# Shaping a minibinder against single-stranded DNA-binding protein

Target, single-stranded DNA-binding protein: MASRGINKVILIGHLGDKPIVRYSPDGSCFATFSLATNESWQDKQTGEQREKTEWHRIFVTGKLAEIAGQYLDKGRQVYVEGQLRTRKWLDERSGEERYSTEVFVGIQGTFQMLGSKNGDSVPPQIFQPKHSTRNTPQPNQSNESSIPDFDDDIPF

Starting minibinder, 86 residues: GLRRDLERFARKKNRHIDRLEAGEDPERVHEEFFRDLIRLNERFIRQYLRYGKRDPRVAREVSRAFDRRDNMSLEFEDVLAEARAQ

Predicted structure:
């Protein structure tokens, strides 16, 4: 059996901005957004409260990208499953090729909204012109079993 | 058109990067950059929906514009990450 690795990322965090949607030439939808994860602890040497925010680039494709564009907005808390992917790009200011690590959410990944703003209704907002689908994840339903104690007050 | 919009966005993006390197508040600069990004993206989306869905040549042109915009956004995000780490 050939050795194989695991490439899995699981994040719970808050969107930094509304997702940016785009299309490929064949009409496929992509969306990107930033996700902030926060950790806090007390410094053992000084007693100070410490915090660290880590920013993650999330790249979503397919149906999930349409959903992200319709329902996500700055400050929303989401659960994300995806895989690390490194993308090469050209930095036009310097002329150098650079690399960016992102969390890719494709067919084998997912995201789910957690906790709604104002704690209320989440009407499906159908982005498609045909008004055809109601396949909306509900806040709070997805992670009731796995993420205790998080009860975040999104500082937003 | 798309090329002119990209050139204008590139100049704005460079100014935002200079602001970050000069030590301005990263979150304020980020918010202003994002407004520019959203406005550009809305123009590209309209070009795709109005023309690109029916004409593969336009669809490819808009796709290249999206690619260039995405690369410029990555340029800004790298500098933003450095500014936030300080």
């Amino acid at each position: 059996m050939a050795s194989r690795g695991i490439n899995k990322v699981i994040l719970i965090g808050h969107l930094g901005d509304k997702p940016i949607v785009r299309y490929s030439p064949d009409g496929s939808c992509f969306a990107t957004f930033s996700l902030a994860t926060n950790e806090s602890w007390q410094d053992k040497q000084t007693g100070e409260q410490r915090e660290k925010t880590e920013w993650h680039r999330i790249f979503v494709t397919g149906k999930l990208a349409e959903i992200a564009g319709q329902y996500l907005d700055k400050g929303r808390q989401v659960y994300v499953e995806g895989q690390l992917r490194t993308r090469k790009w050209l930095d036009e200011r310097s002329g150098e090729e650079r690399y960016s690590t992102e969390v890719f959410v494709g067919i084998q990944g997912t995201f789910q909204m957690l906790g709604s703003k104002n704690g209320d209704s989440v009407p499906p907002q159908i982005f498609q012109p045909k008004h055809s689908t109601r396949n909306t994840p509900q806040p709070n339903q997805s992670n009731e079993s796995s993420i205790p104690d998080f009860d975040d007050d999104i500082p937003f | 058109g798309l090329r002119r919009d990209l050139e204008r966005f590139a100049r704005k993006k460079n100014r935002h990067i200079d602001r970050l390197e000069a030590g301005e508040d990263p979150e304020r600069v980020h918010e202003e950059f994002f407004r520019d990004l959203i406005r550009l993206n809305e123009r590209f989306i309209r070009q795709y929906l109005r023309y690109g869905k029916r004409d593969p040549r336009v669809a490819r042109e808009v796709s290249r514009a999206f690619d260039r915009r995405d690369n410029m956004s990555l340029e800004f995000e790298d500098v933003l990450a450095e500014a936030r780490a300080q």

The site consists mostly of target strands and loops. Binder helix 2 lies along the target's D17 to Y23. Helix 3 runs from the target's P25 and R22 across R57 to W89, while helix 1 touches target R93.

Nothing here is measured: the structures are modelled, and every effect on binding is a computed judgment of the interface. Each candidate is made from, and compared with, the best design so far, called the template. All substitutions are in the binder.

## Helix 2 and the patch around target R57

Candidate 1. What does Y48I do, given that the tyrosine rests against target Y23?

Result: It is predicted to diminish binding sharply. No reliable bound arrangement emerges, so the new contacts are unknown. A short, branched side chain probably cannot replace a broad ring against Y23.

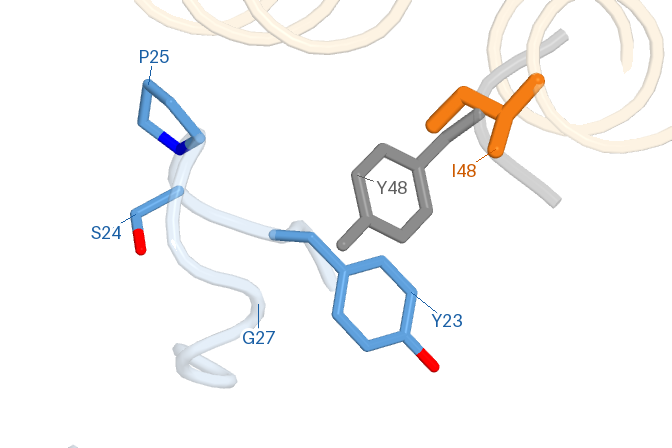
Y48I is overlaid on the earlier pose, with the old side chain gray, the new one orange and target Y23, S24, P25 and G27 blue. Only one of the repeated predictions is pictured each time, with dashes for its possible hydrogen bonds; the discussion ignores those that don't recur across predictions.

Candidate 2. Binder E31, on helix 2, has no steady partner. How does E31D fare?

Result: This candidate is predicted to bind more tightly and becomes the template. D31 forms a salt bridge with target K74, while binder F66 loses contact with target Y23. The charge is unchanged, so the shorter side chain may simply hold it in a better place.

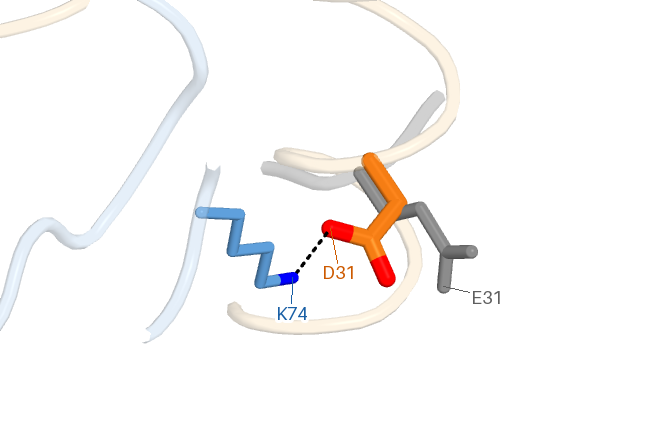
E31D is shown with target K74.

Candidate 3. On helix 3, L74 lies against target R57 and W89, and E77 forms a salt bridge with R57. What follows from L74Q with E77D?

Result: The predicted loss is large, and the binder cannot be placed with confidence. Glutamine may spoil nonpolar packing, or aspartate may fall short of R57, but the pair does not separate these explanations.

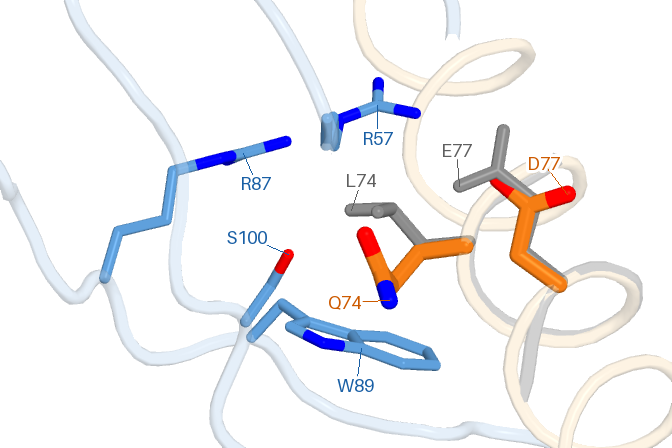
L74Q and E77D are overlaid on the earlier pose near target R57, R87, W89 and S100.

Candidate 4. What happens when Q47K adds a positive charge at a helix 2 position with no lasting target contact?

Result: Predicted binding is about the same, and the template stays. The lysine finds no partner either, although binder F66 regains target Y23.

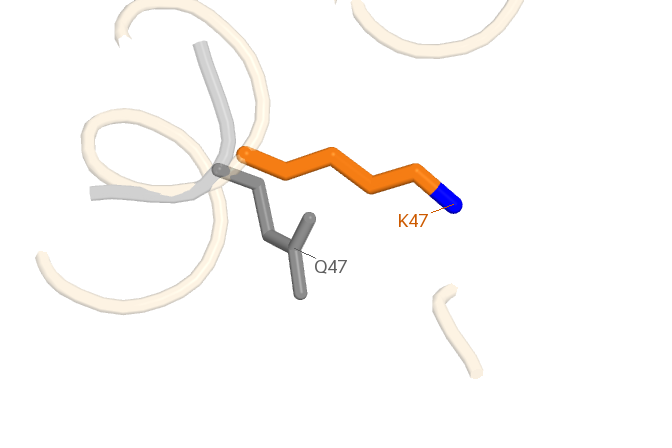
Q47K is shown with no target residue close enough to draw.

Candidate 5. How does E77Q, which removes the charge paired with target R57, affect the design?

Result: Little changes in predicted binding, so E77 remains. Q77 hydrogen-bonds to R57, which may stand in for the salt bridge. Binder I45 and F66 also pick up target V21 and Y23, respectively.

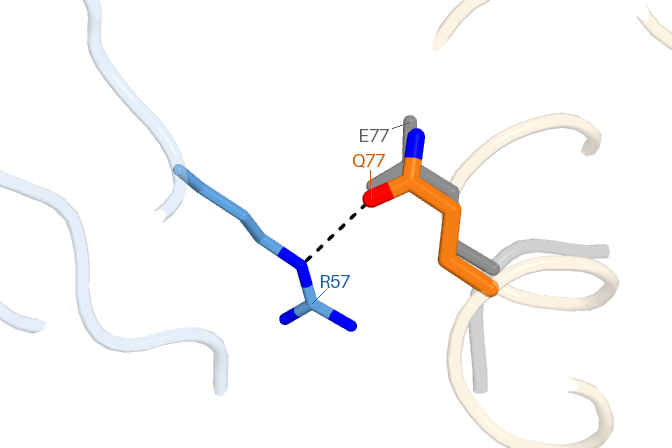
E77Q is shown with target R57.

## Contacts with target I20, Y23 and R93

Candidate 6. On helix 2, I38 only grazes target I20, and Q47 has no steady partner. What do I38T and Q47K do together?

Result: The pair is predicted to boost binding, and both enter the template. T38 still only brushes I20, and K47 stays unpaired. Because Q47K alone makes little difference, the smaller, more polar threonine seems responsible, perhaps in concert with the lysine. The contacts do not show why.

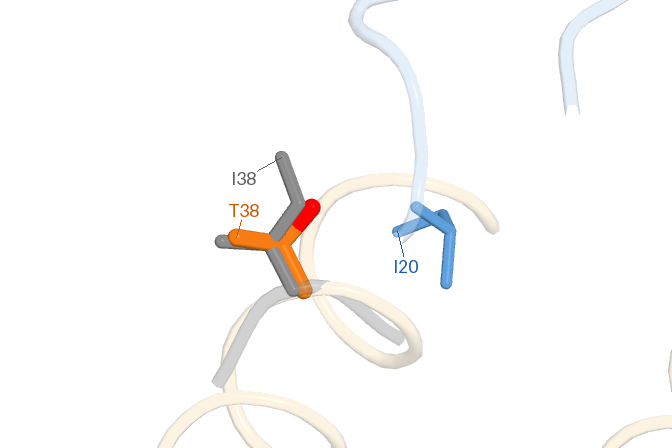
I38T is shown with target I20.

Candidate 7. What comes of Y48L, which swaps the ring beside target Y23 for leucine?

Result: The candidate is predicted to bind far more weakly and has no dependable pose. As with isoleucine, hydrophobic character alone appears insufficient, which suggests that the ring's shape or reach matters.

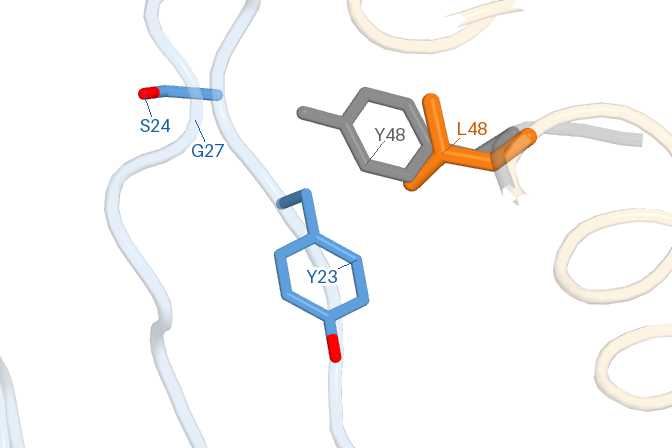
Y48L is overlaid on the earlier pose near target Y23, S24 and G27.

Candidate 8. Binder I17, on helix 1, leans on target R93. What is the effect of I17P?

Result: It brings a large predicted loss. P17 scarcely reaches R93, although binder I45 gains target V21. Proline lacks the backbone hydrogen that helical bonding uses, so it may distort helix 1 as well as thin the contact.

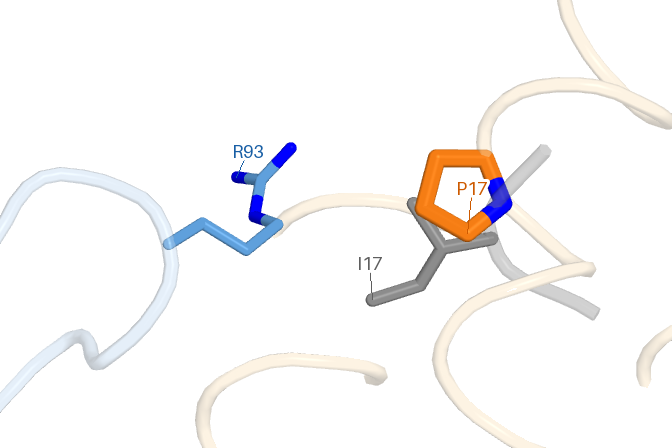
I17P is shown with target R93, the old binder overlaid on the new pose.

## Around target W89 and P25

Candidate 9. On helix 3, D78 touches target W89 and forms a salt bridge with target R98. How does D78Q compare?

Result: Predicted binding holds level, and the template is unchanged. Q78 gives up W89 but still lies against R98 and hydrogen-bonds to it, so a neutral polar group seems adequate.

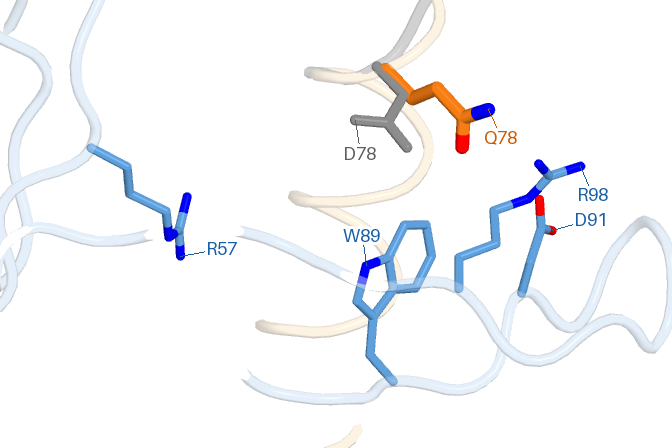
D78Q is shown with target R57, W89, D91 and R98.

Candidate 10. Binder R60, earlier on helix 3, sits against target P25. What does R60K change?

Result: There is no clear predicted gain or loss, and R60 stays. The binder shifts, K60 only skims P25, and binder L74 reaches target S100. Close packing from position 60 may contribute little.

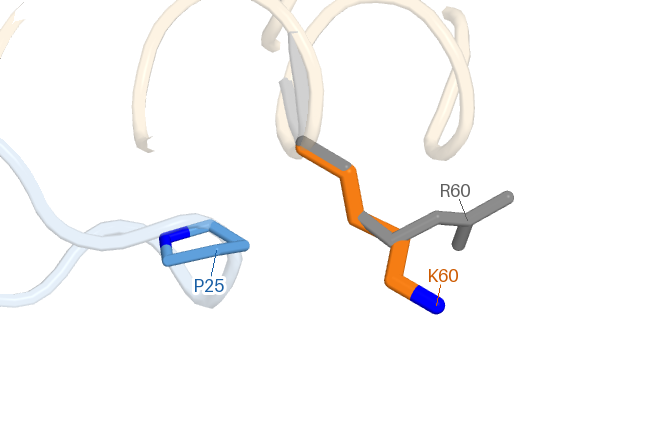
R60K is shown with target P25, the old binder overlaid on the new pose.

## Along target D17 to Y23

Candidate 11. Binder D31 pairs with target K74, and Y48 rests on target Y23. What happens with D31E and Y48F together?

Result: Binding is predicted to stay about the same, and neither is kept. E31 loses the salt bridge, while F48 touches target Y23 and G27. In the shifted pose, binder L49 also meets Y23, and R60 leaves target P25. A ring without the hydroxyl appears workable, though the two substitutions could be offsetting each other.

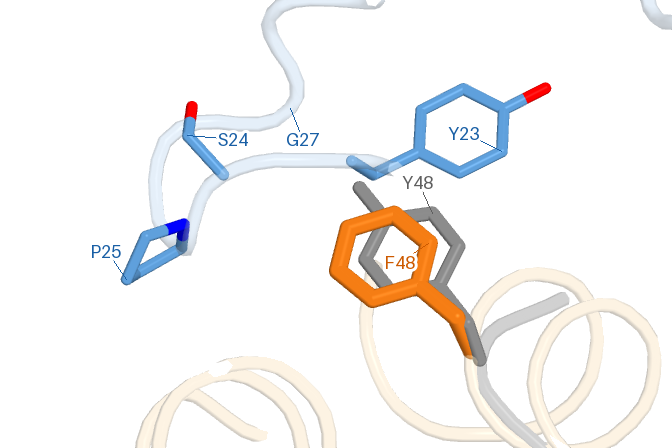
Y48F is shown with target Y23, S24, P25 and G27, the old binder overlaid on the new pose.

Candidate 12. On helix 2, F34 covers target D17, K18 and I20. How does F34M fare?

Result: The prediction hardly moves, so F34 remains. M34 keeps D17 and I20 but not K18, and binder R69 gains a hydrogen bond to the backbone of target V21. Flexible methionine probably supplies enough nonpolar surface.

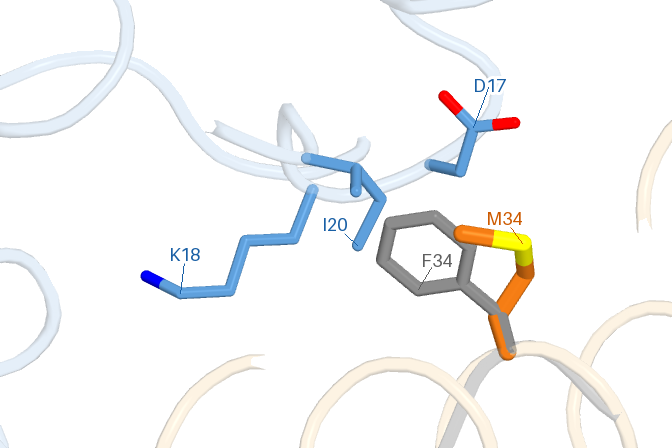
F34M is shown with target D17, K18 and I20, the old binder overlaid on the new pose.

Candidate 13. On helix 3, R69 makes glancing contact with target I20, V21 and R22. What does R69Q do?

Result: A predicted gain makes this the template. Q69 only brushes I20 and R22, but the binder shifts. Its D70 now lies against target R22 and adds a salt bridge with target R57, its I45 meets target V21, and its S63 loses a hydrogen bond to R22. Removing a positive charge may let helix 3 settle better among the target's arginines.

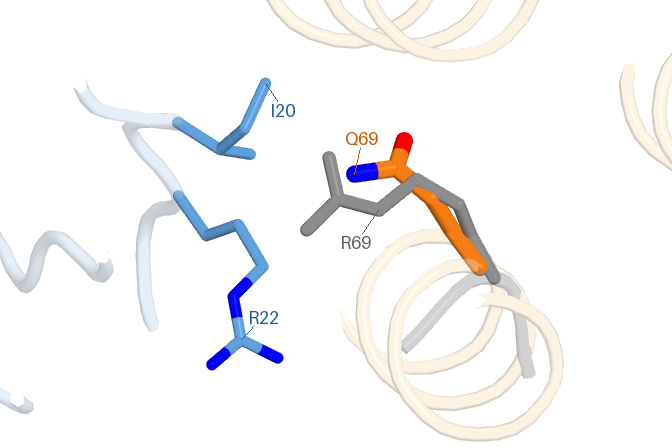
R69Q is shown with target I20 and R22, the old binder overlaid on the new pose.

## Near target D91 and P25

Candidate 14. Binder F34 contacts target D17, K18 and I20. On helix 3, E75 touches target W89 and D91 and hydrogen-bonds to the backbone of target E92, with its charge close to both acids. What do F34Y and E75N do together?

Result: Predicted binding is essentially unchanged, and neither is adopted. Y34 keeps only D17, while N75 retains W89 and hydrogen-bonds to D91. As the pose shifts, binder D18 forms a salt bridge with target R93, and binder N71 hydrogen-bonds to the backbone of target L90. New and lost contacts may balance.

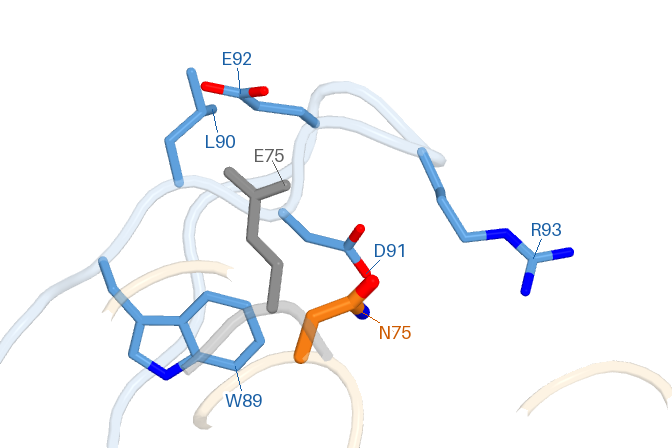
E75N is shown with target W89, L90, D91, E92 and R93.

Candidate 15. What does E75N do alone, replacing the acid beside target W89, D91 and E92?

Result: It is predicted to bind about as well as the template, which stands. The pose shifts, and N75 again touches W89 and hydrogen-bonds to D91. Relief from charge repulsion may be offset by losing the backbone bond to E92.

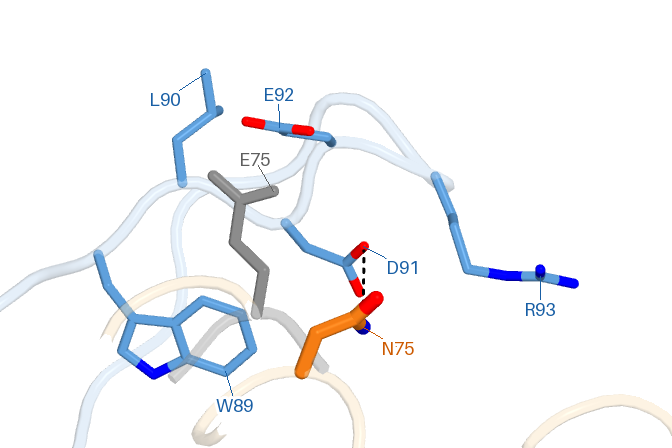
E75N appears beside target W89, L90, D91, E92 and R93.

Candidate 16. Binder A59 and R60 both rest on target P25. What follows from A59Q with R60E?

Result: The pair leaves predicted binding much as it is and is not carried forward. In a shifted pose, Q59 touches P25 and hydrogen-bonds to its backbone, while E60 has no steady partner. The added bond may compensate for the lost packing.

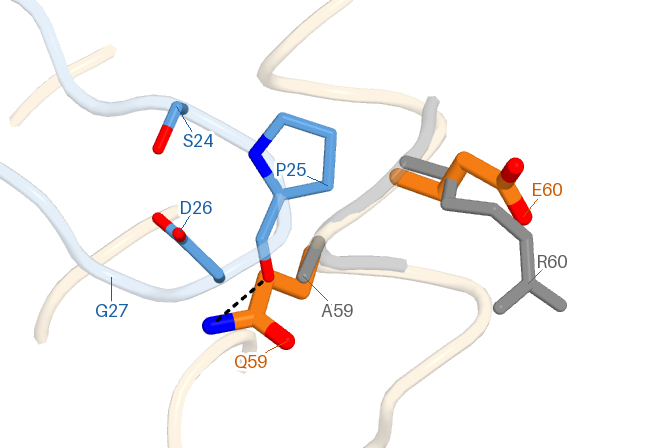
A59Q and R60E are shown with target S24, P25, D26 and G27.

## The whole interface

The best design is candidate 13, carrying E31D, I38T, Q47K and R69Q. It is predicted to bind far more tightly than the start, and its interface is modelled with confidence.

Final sequence: GLRRDLERFARKKNRHIDRLEAGEDPERVHDEFFRDLTRLNERFIRKYLRYGKRDPRVAREVSRAFDRQDNMSLEFEDVLAEARAQ

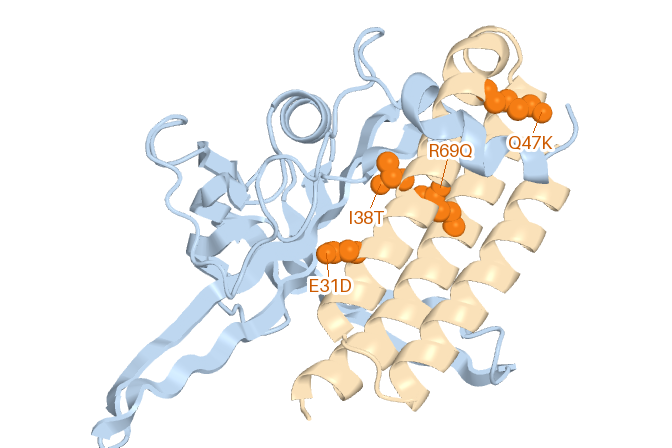
The final complex has the target in pale blue, the binder in pale orange and the side chains that differ from the start as orange spheres.

On helix 2, the predictions favor an aromatic ring at position 48 against target Y23, a sizeable nonpolar side chain at 34, and a short acid at 31 facing target K74. Threonine at 38, alongside K47, is also favored, for unclear reasons. Binder L37, N41 and I45 line the same target strand but are not varied.

On helix 3, they favor neutral glutamine over arginine at 69, beside a D70 that pairs with target R22, R57 and R87. Leucine at 74 is worth keeping against target R57 and W89, although it is never changed alone. Positions 75, 77 and 78 each accept a neutral amide that hydrogen-bonds to the target, and position 60 is tolerant.

The predictions argue against isoleucine or leucine at 48, proline at 17, and the combination of L74Q with E77D.